Editing a minibinder against a bacterial helix-turn-helix protein

The target, a bacterial helix-turn-helix domain-containing protein: MQTQRDPDYYDRLIDEKEAASYLCYSVRALQNWRVRGGGPLFIKVSGRSVRYTRRDLQQWIADKRVANTGAALS

The starting design, a 77-residue minibinder: MSEEERRNIRTALRIINDFLRRAGPELSEATLRRVRSAREALLRQLEAGPAGYSERATQQAIKTFLRLYEAYRRALA

The site centred on a hydrophobic patch formed by the target's Leu13, Leu41, Ile43 and Val45. Around it lay charged target residues, including Asp8, Asp11, Arg12, Arg51 and Asp56. The binder met this surface with its first and third helices.

All structures and binding effects here were computed, not measured. Each candidate was made from the current lead, initially the starting design, and compared with it.

1. R22K/I62W/Y69W ranked far worse. On helix 3, the binder's Ile62 had rested against target Val45, while its Tyr69 lay against target Arg12 and Leu13 and hydrogen-bonded to the Leu13 backbone. Arg22, on helix 1, had only grazed the target. The candidate had no reliable placement, so its new contacts were unknown. Tryptophan may have been too bulky at either helix 3 position.

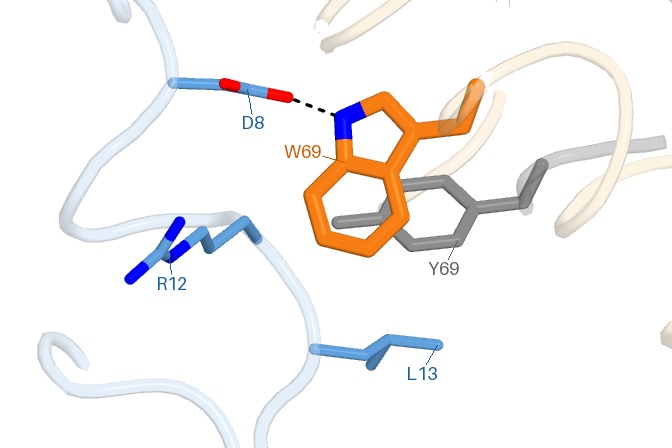
Y69W near target Asp8, Arg12 and Leu13, with the old side chain in gray, the new one in orange and target residues in blue. These views use one predicted model apiece and draw its polar contacts as dashes; the text counts only contacts that most of the models share.

2. Computed binding went down with R14P/R22I, both on helix 1. The binder's Arg14 had formed a salt bridge with target Asp56, which proline cannot do. Proline also lacks the backbone NH that a helix relies on, and isoleucine at 22 removed a positive charge near target Asp8 and Asp11. Either edit could have hurt, and no convincing bound arrangement emerged.

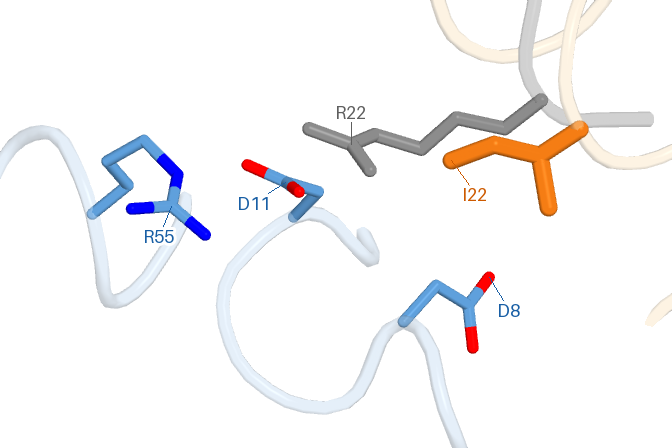
R22I beside target Asp8, Asp11 and Arg55.

3. N8D/I15V was predicted to bind worse. On helix 1, the binder's Asn8 had touched target Ile43 and Lys44 and hydrogen-bonded to the Lys44 backbone, while its Ile15 sat against target Leu13, Ile43 and Thr53. Aspartate lacks asparagine's side-chain hydrogen-bond donor, and valine is a carbon smaller than isoleucine. The modelled complex was too uncertain to show what either change did.

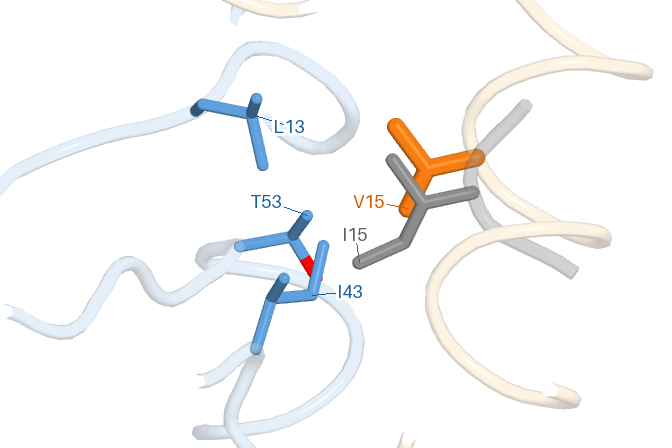
I15V with target Leu13, Ile43 and Thr53.

4. D18T/R34E ranked better and became the current lead. The binder's Asp18, on helix 1, had held a negative charge close to target Asp11, whereas neutral threonine packed against that residue. Binder Arg22 also gained a hydrogen bond to the backbone of target Pro7. Relief of repulsion is a plausible explanation, although the helix 2 edit at 34, which made no lasting target contact, may have contributed indirectly.

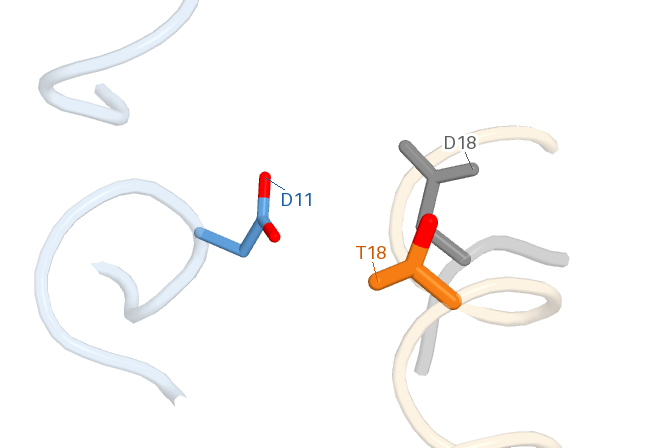
D18T next to target Asp11.

5. T11R/R73Y left computed binding about level and was not kept. The binder's new Arg11 maintained threonine's contact with target Ile43 and hydrogen-bonded to the Phe42 backbone. On helix 3, Arg73 had formed salt bridges with target Asp6 and Asp8 but sat near the like-charged Arg12. Tyrosine hydrogen-bonded to Asp8 and packed against Asp8 and Arg12. Binder Gln59 gained contact with target Ser46, while binder Arg7, Arg14 and Ile15 lost target Leu41, Asp56 and Thr53, respectively. Gains and losses may have cancelled.

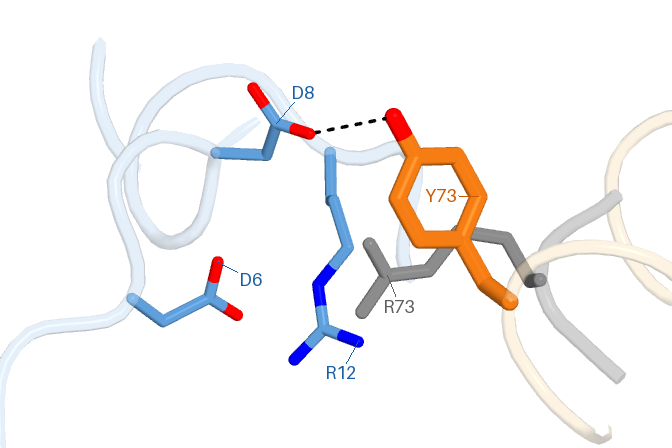
R73Y among target Asp6, Asp8 and Arg12.

6. T11W/K63Q was expected to reduce affinity sharply. Where the binder's Thr11 had touched target Ile43, tryptophan spread across Leu41, Phe42, Ile43, Tyr52 and Asp56, hydrogen-bonding to the last. However, binder Arg7 lost target Leu41, and binder Ile15 lost target Thr53. Position 63 on helix 3 only skimmed the target before and after. The large ring may have made its contacts at the expense of its neighbours' fit.

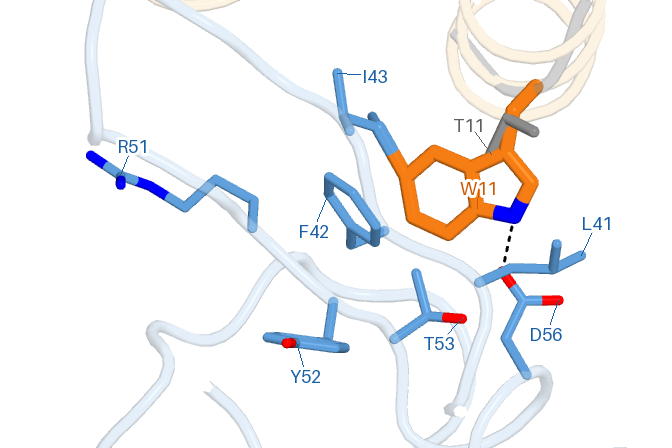
T11W with surrounding target residues, including Leu41, Phe42, Ile43, Tyr52 and Asp56.

7. Computed binding fell steeply with N8S/Y69R/R73W. The edits replaced both Asn8 and Tyr69 of the binder, which had hydrogen-bonded to the target backbone at Lys44 and Leu13, and removed the charge that paired with target Asp6 and Asp8. Serine may have been too short, and arginine at 69 may have repelled target Arg12. Without a dependable model of the complex, both ideas remained guesses.

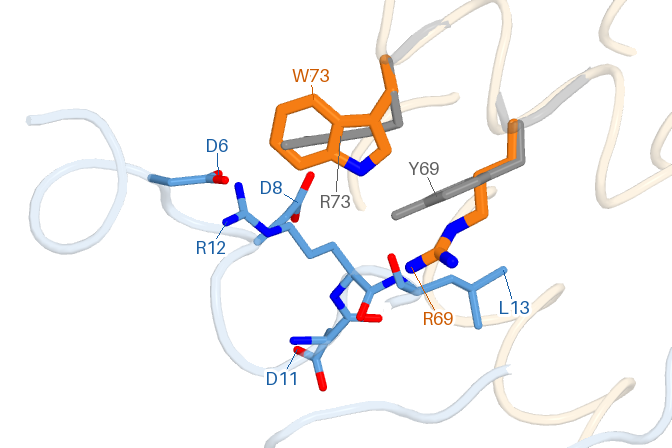
R73W and Y69R laid onto the earlier design's pose, near target Asp6, Asp8, Asp11, Arg12 and Leu13.

8. A12F/T18R, both on helix 1, ranked far worse. The binder's Phe12 packed against target Ile43, which alanine had only brushed, and its Arg18 added salt bridges with target Asp8 and Asp11. Meanwhile, binder Ile15 lost target Thr53, and binder Arg22 lost its hydrogen bond to target Pro7. The new pairings looked chemically attractive, but the added bulk may have disturbed how the helix sat.

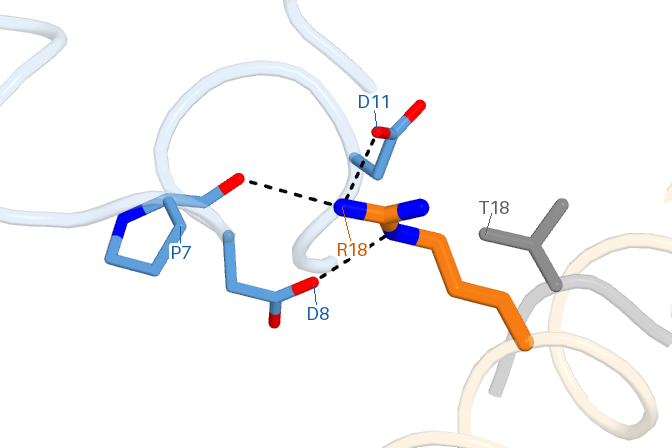
T18R near target Pro7, Asp8 and Asp11.

9. N8Q/A12I was predicted to diminish binding greatly. Both edits enlarged binder residues facing target Ile43. Glutamine carries asparagine's amide one carbon farther out, and isoleucine puts a branched group where alanine had only a methyl. Crowding against the target's strand is one possible reading, but the candidate could not be placed with confidence.

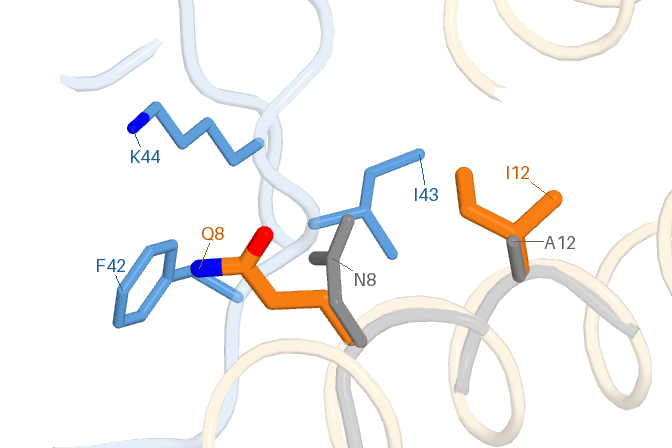
N8Q and A12I overlaid on the earlier design's pose, with target Phe42, Ile43 and Lys44.

10. With K63G/E70K on helix 3, computed binding went down. The binder's Glu70 had formed a salt bridge with target Arg51, and the oppositely charged lysine found no stable partner. Glycine at 63 gave up a faint contact with target Val45 and Ser46. The lost salt bridge is a likely cause, though glycine could also have loosened the helix.

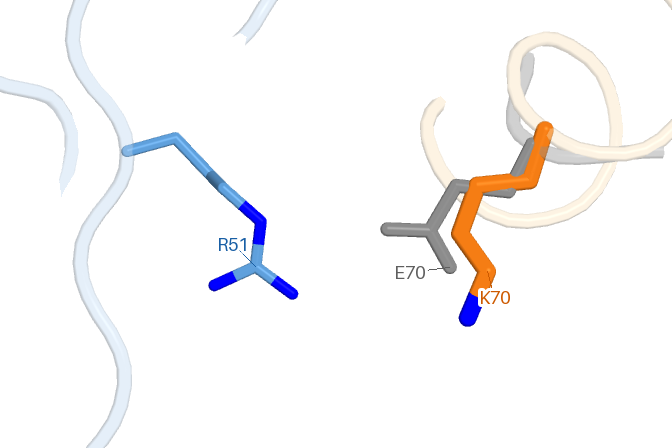
E70K beside target Arg51.

11. E4S/I15R/Q59N was predicted to bind far worse. The binder's Glu4 and Gln59 had made only glancing contacts, but its Ile15 had nestled against target Leu13, Ile43 and Thr53. A long, charged arginine would probably fit poorly on that largely hydrophobic surface. This made I15R the main suspect, although no trustworthy bound structure was available to check.

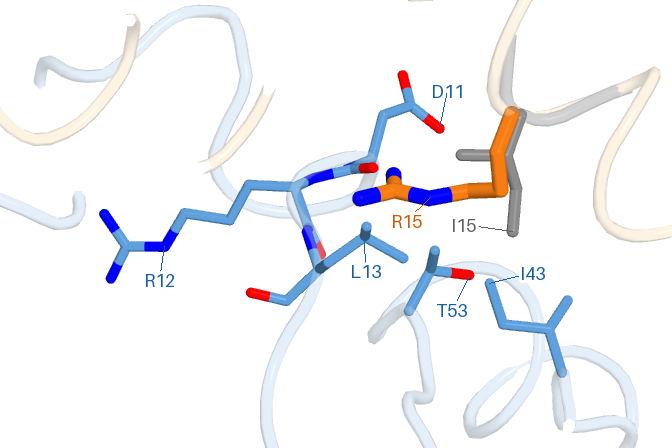
I15R laid onto the earlier design's pose, with target Asp11, Arg12, Leu13, Ile43 and Thr53.

12. E4N/R7Y ranked far worse. Near the start of helix 1, the binder's Arg7 had leaned on target Leu41, and its Glu4 had lightly touched the target's Arg34. A rigid aromatic ring may not substitute for arginine's flexible chain here. The candidate's position on the target was unresolved, and the modest old contacts did not explain so large a drop.

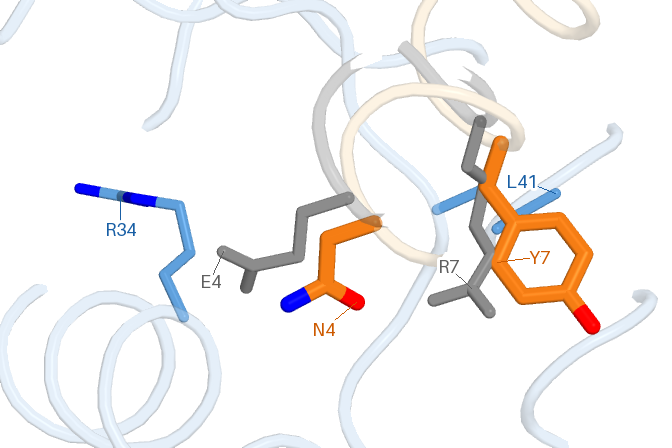
R7Y and E4N with target Arg34 and Leu41.

13. N8Q/R22Q was expected to reduce affinity. The binder's Gln8 kept the hydrogen bond to the target's Lys44 backbone but packed against Phe42 instead of Ile43 and Lys44. Binder Arg22 had formed salt bridges with target Asp8 and Asp11 and a hydrogen bond to the Pro7 backbone. Glutamine there merely touched Asp8 and hydrogen-bonded to Asp11. Shifted packing, lost charge pairing or both may have been responsible.

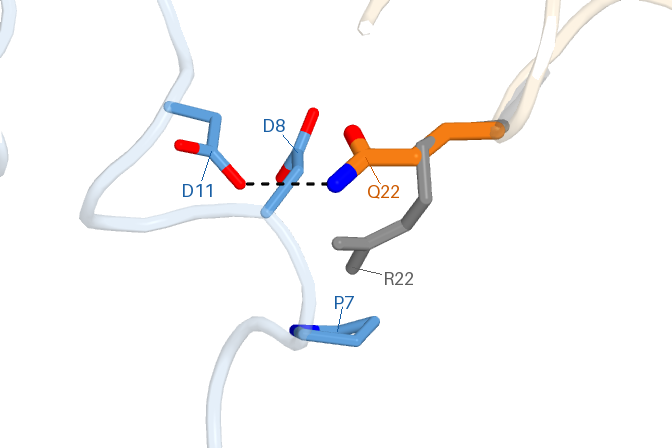
R22Q near target Pro7, Asp8 and Asp11.

14. Q59E/R73Y was predicted to boost binding greatly, and it became the current lead. On helix 3, Gln59 had scarcely reached target Val45, while glutamate settled against target Ser46. Binder Tyr73 again hydrogen-bonded to target Asp8 and packed against Asp8 and Arg12, giving up salt bridges but removing a like-charge pairing. Candidate 5 had carried the same tyrosine with no net gain, so T11R may have masked a benefit there, or Q59E may have supplied much of it here.

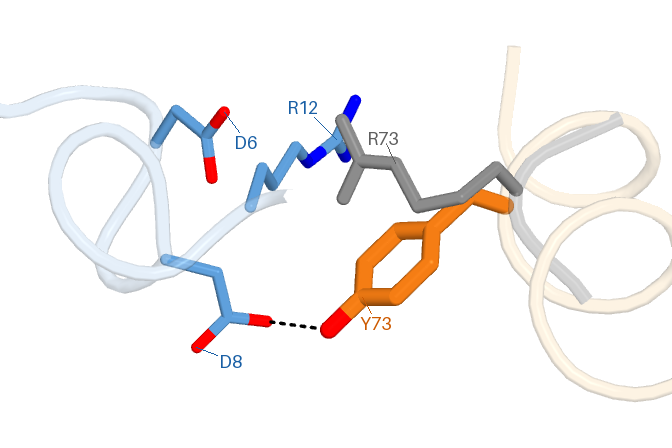
R73Y with target Asp6, Asp8 and Arg12.

15. Computed binding went up with I15V/A23Q/A30R, and all three edits were carried forward. The binder's Val15 kept target Leu13 and Ile43 but no longer reached Thr53. Gln23, on helix 1, just brushed target Asp8 where alanine had made no lasting contact, and position 30 on helix 2 stayed out of the interface. These contacts did not explain the gain. Valine was evidently tolerated here, which cast suspicion on N8D in candidate 3.

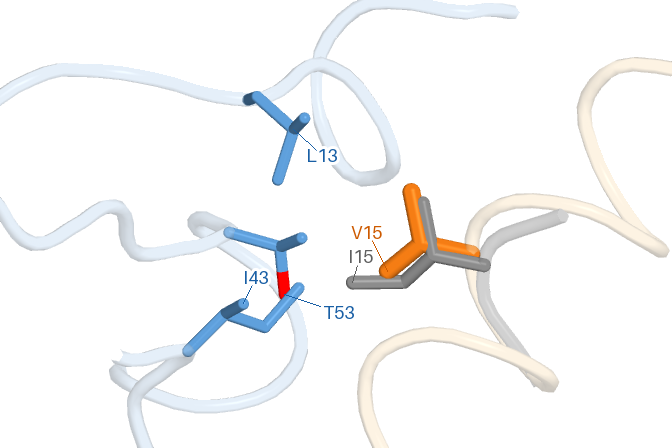
I15V facing target Leu13, Ile43 and Thr53.

16. V15L/E59W ranked far worse, so the current lead stood. The binder's Leu15 kept target Ile43 but lost Leu13, while its Trp59 touched target Val45 as well as Ser46. Binder Thr11 lost target Ile43, binder Gln23 gained a hydrogen bond to target Asp8, and binder Tyr69 gained one to the target's Asp11 backbone along with contact to Arg12. Leucine's different branching or tryptophan's bulk may have shifted the binder on the hydrophobic patch.

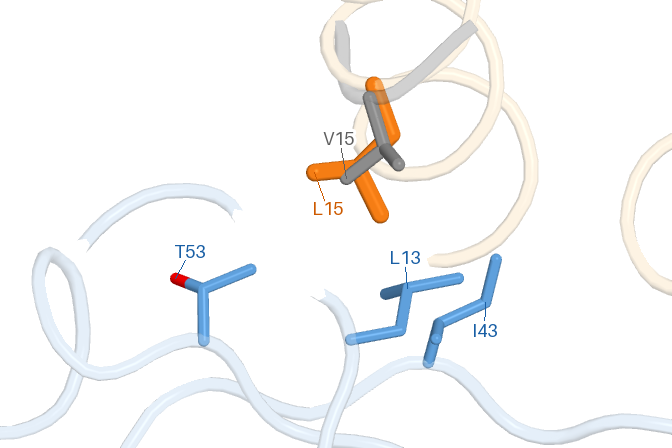
V15L with target Leu13, Ile43 and Thr53.

The best design overall was candidate 15, which carried I15V/D18T/A23Q/A30R/R34E/Q59E/R73Y. It ranked far better than the start, and its interface was predicted with confidence.

Its sequence: MSEEERRNIRTALRVINTFLRRQGPELSERTLREVRSAREALLRQLEAGPAGYSERATEQAIKTFLRLYEAYYRALA

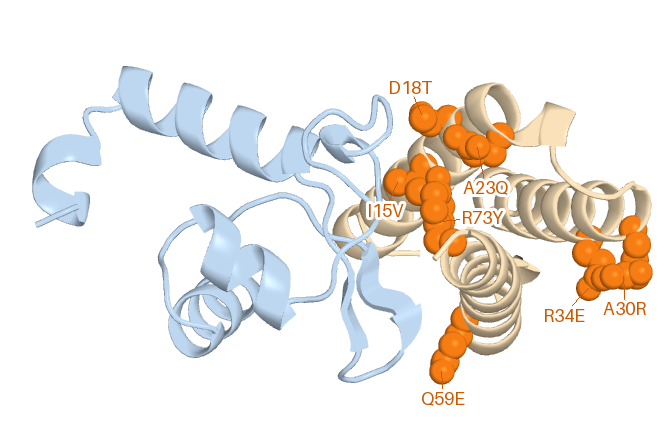
The whole final complex, with the target in pale blue, the binder in pale orange and side chains that differ from the start as orange spheres.

Because edits always came in groups, preferences at single positions are inferences. On the target's hydrophobic patch, the predictions favored compact binder side chains: Thr11 and Ala12 against target Ile43, valine or isoleucine at 15 spanning target Leu13 and Ile43, and aliphatic Ile62 and Leu66 over target Val45. They also favored keeping binder Arg7 against target Leu41, and binder Asn8 and Tyr69 for their hydrogen bonds to the target backbone.

Around the rim, the favored binder paired its Arg14 with target Asp56, its Arg22 with target Asp8 and Asp11, and its Glu70 with target Arg51. It placed neutral Thr18 and Tyr73 where like charges had met, and Glu59 beside target Ser46. The predictions argued against bulky residues at binder positions 11, 12, 18, 59 and 62, arginine or leucine at 15, a reversed charge at 70, and proline or glycine within the contacting helices. They favored preserving the fit of helix 1 over adding contacts with large side chains.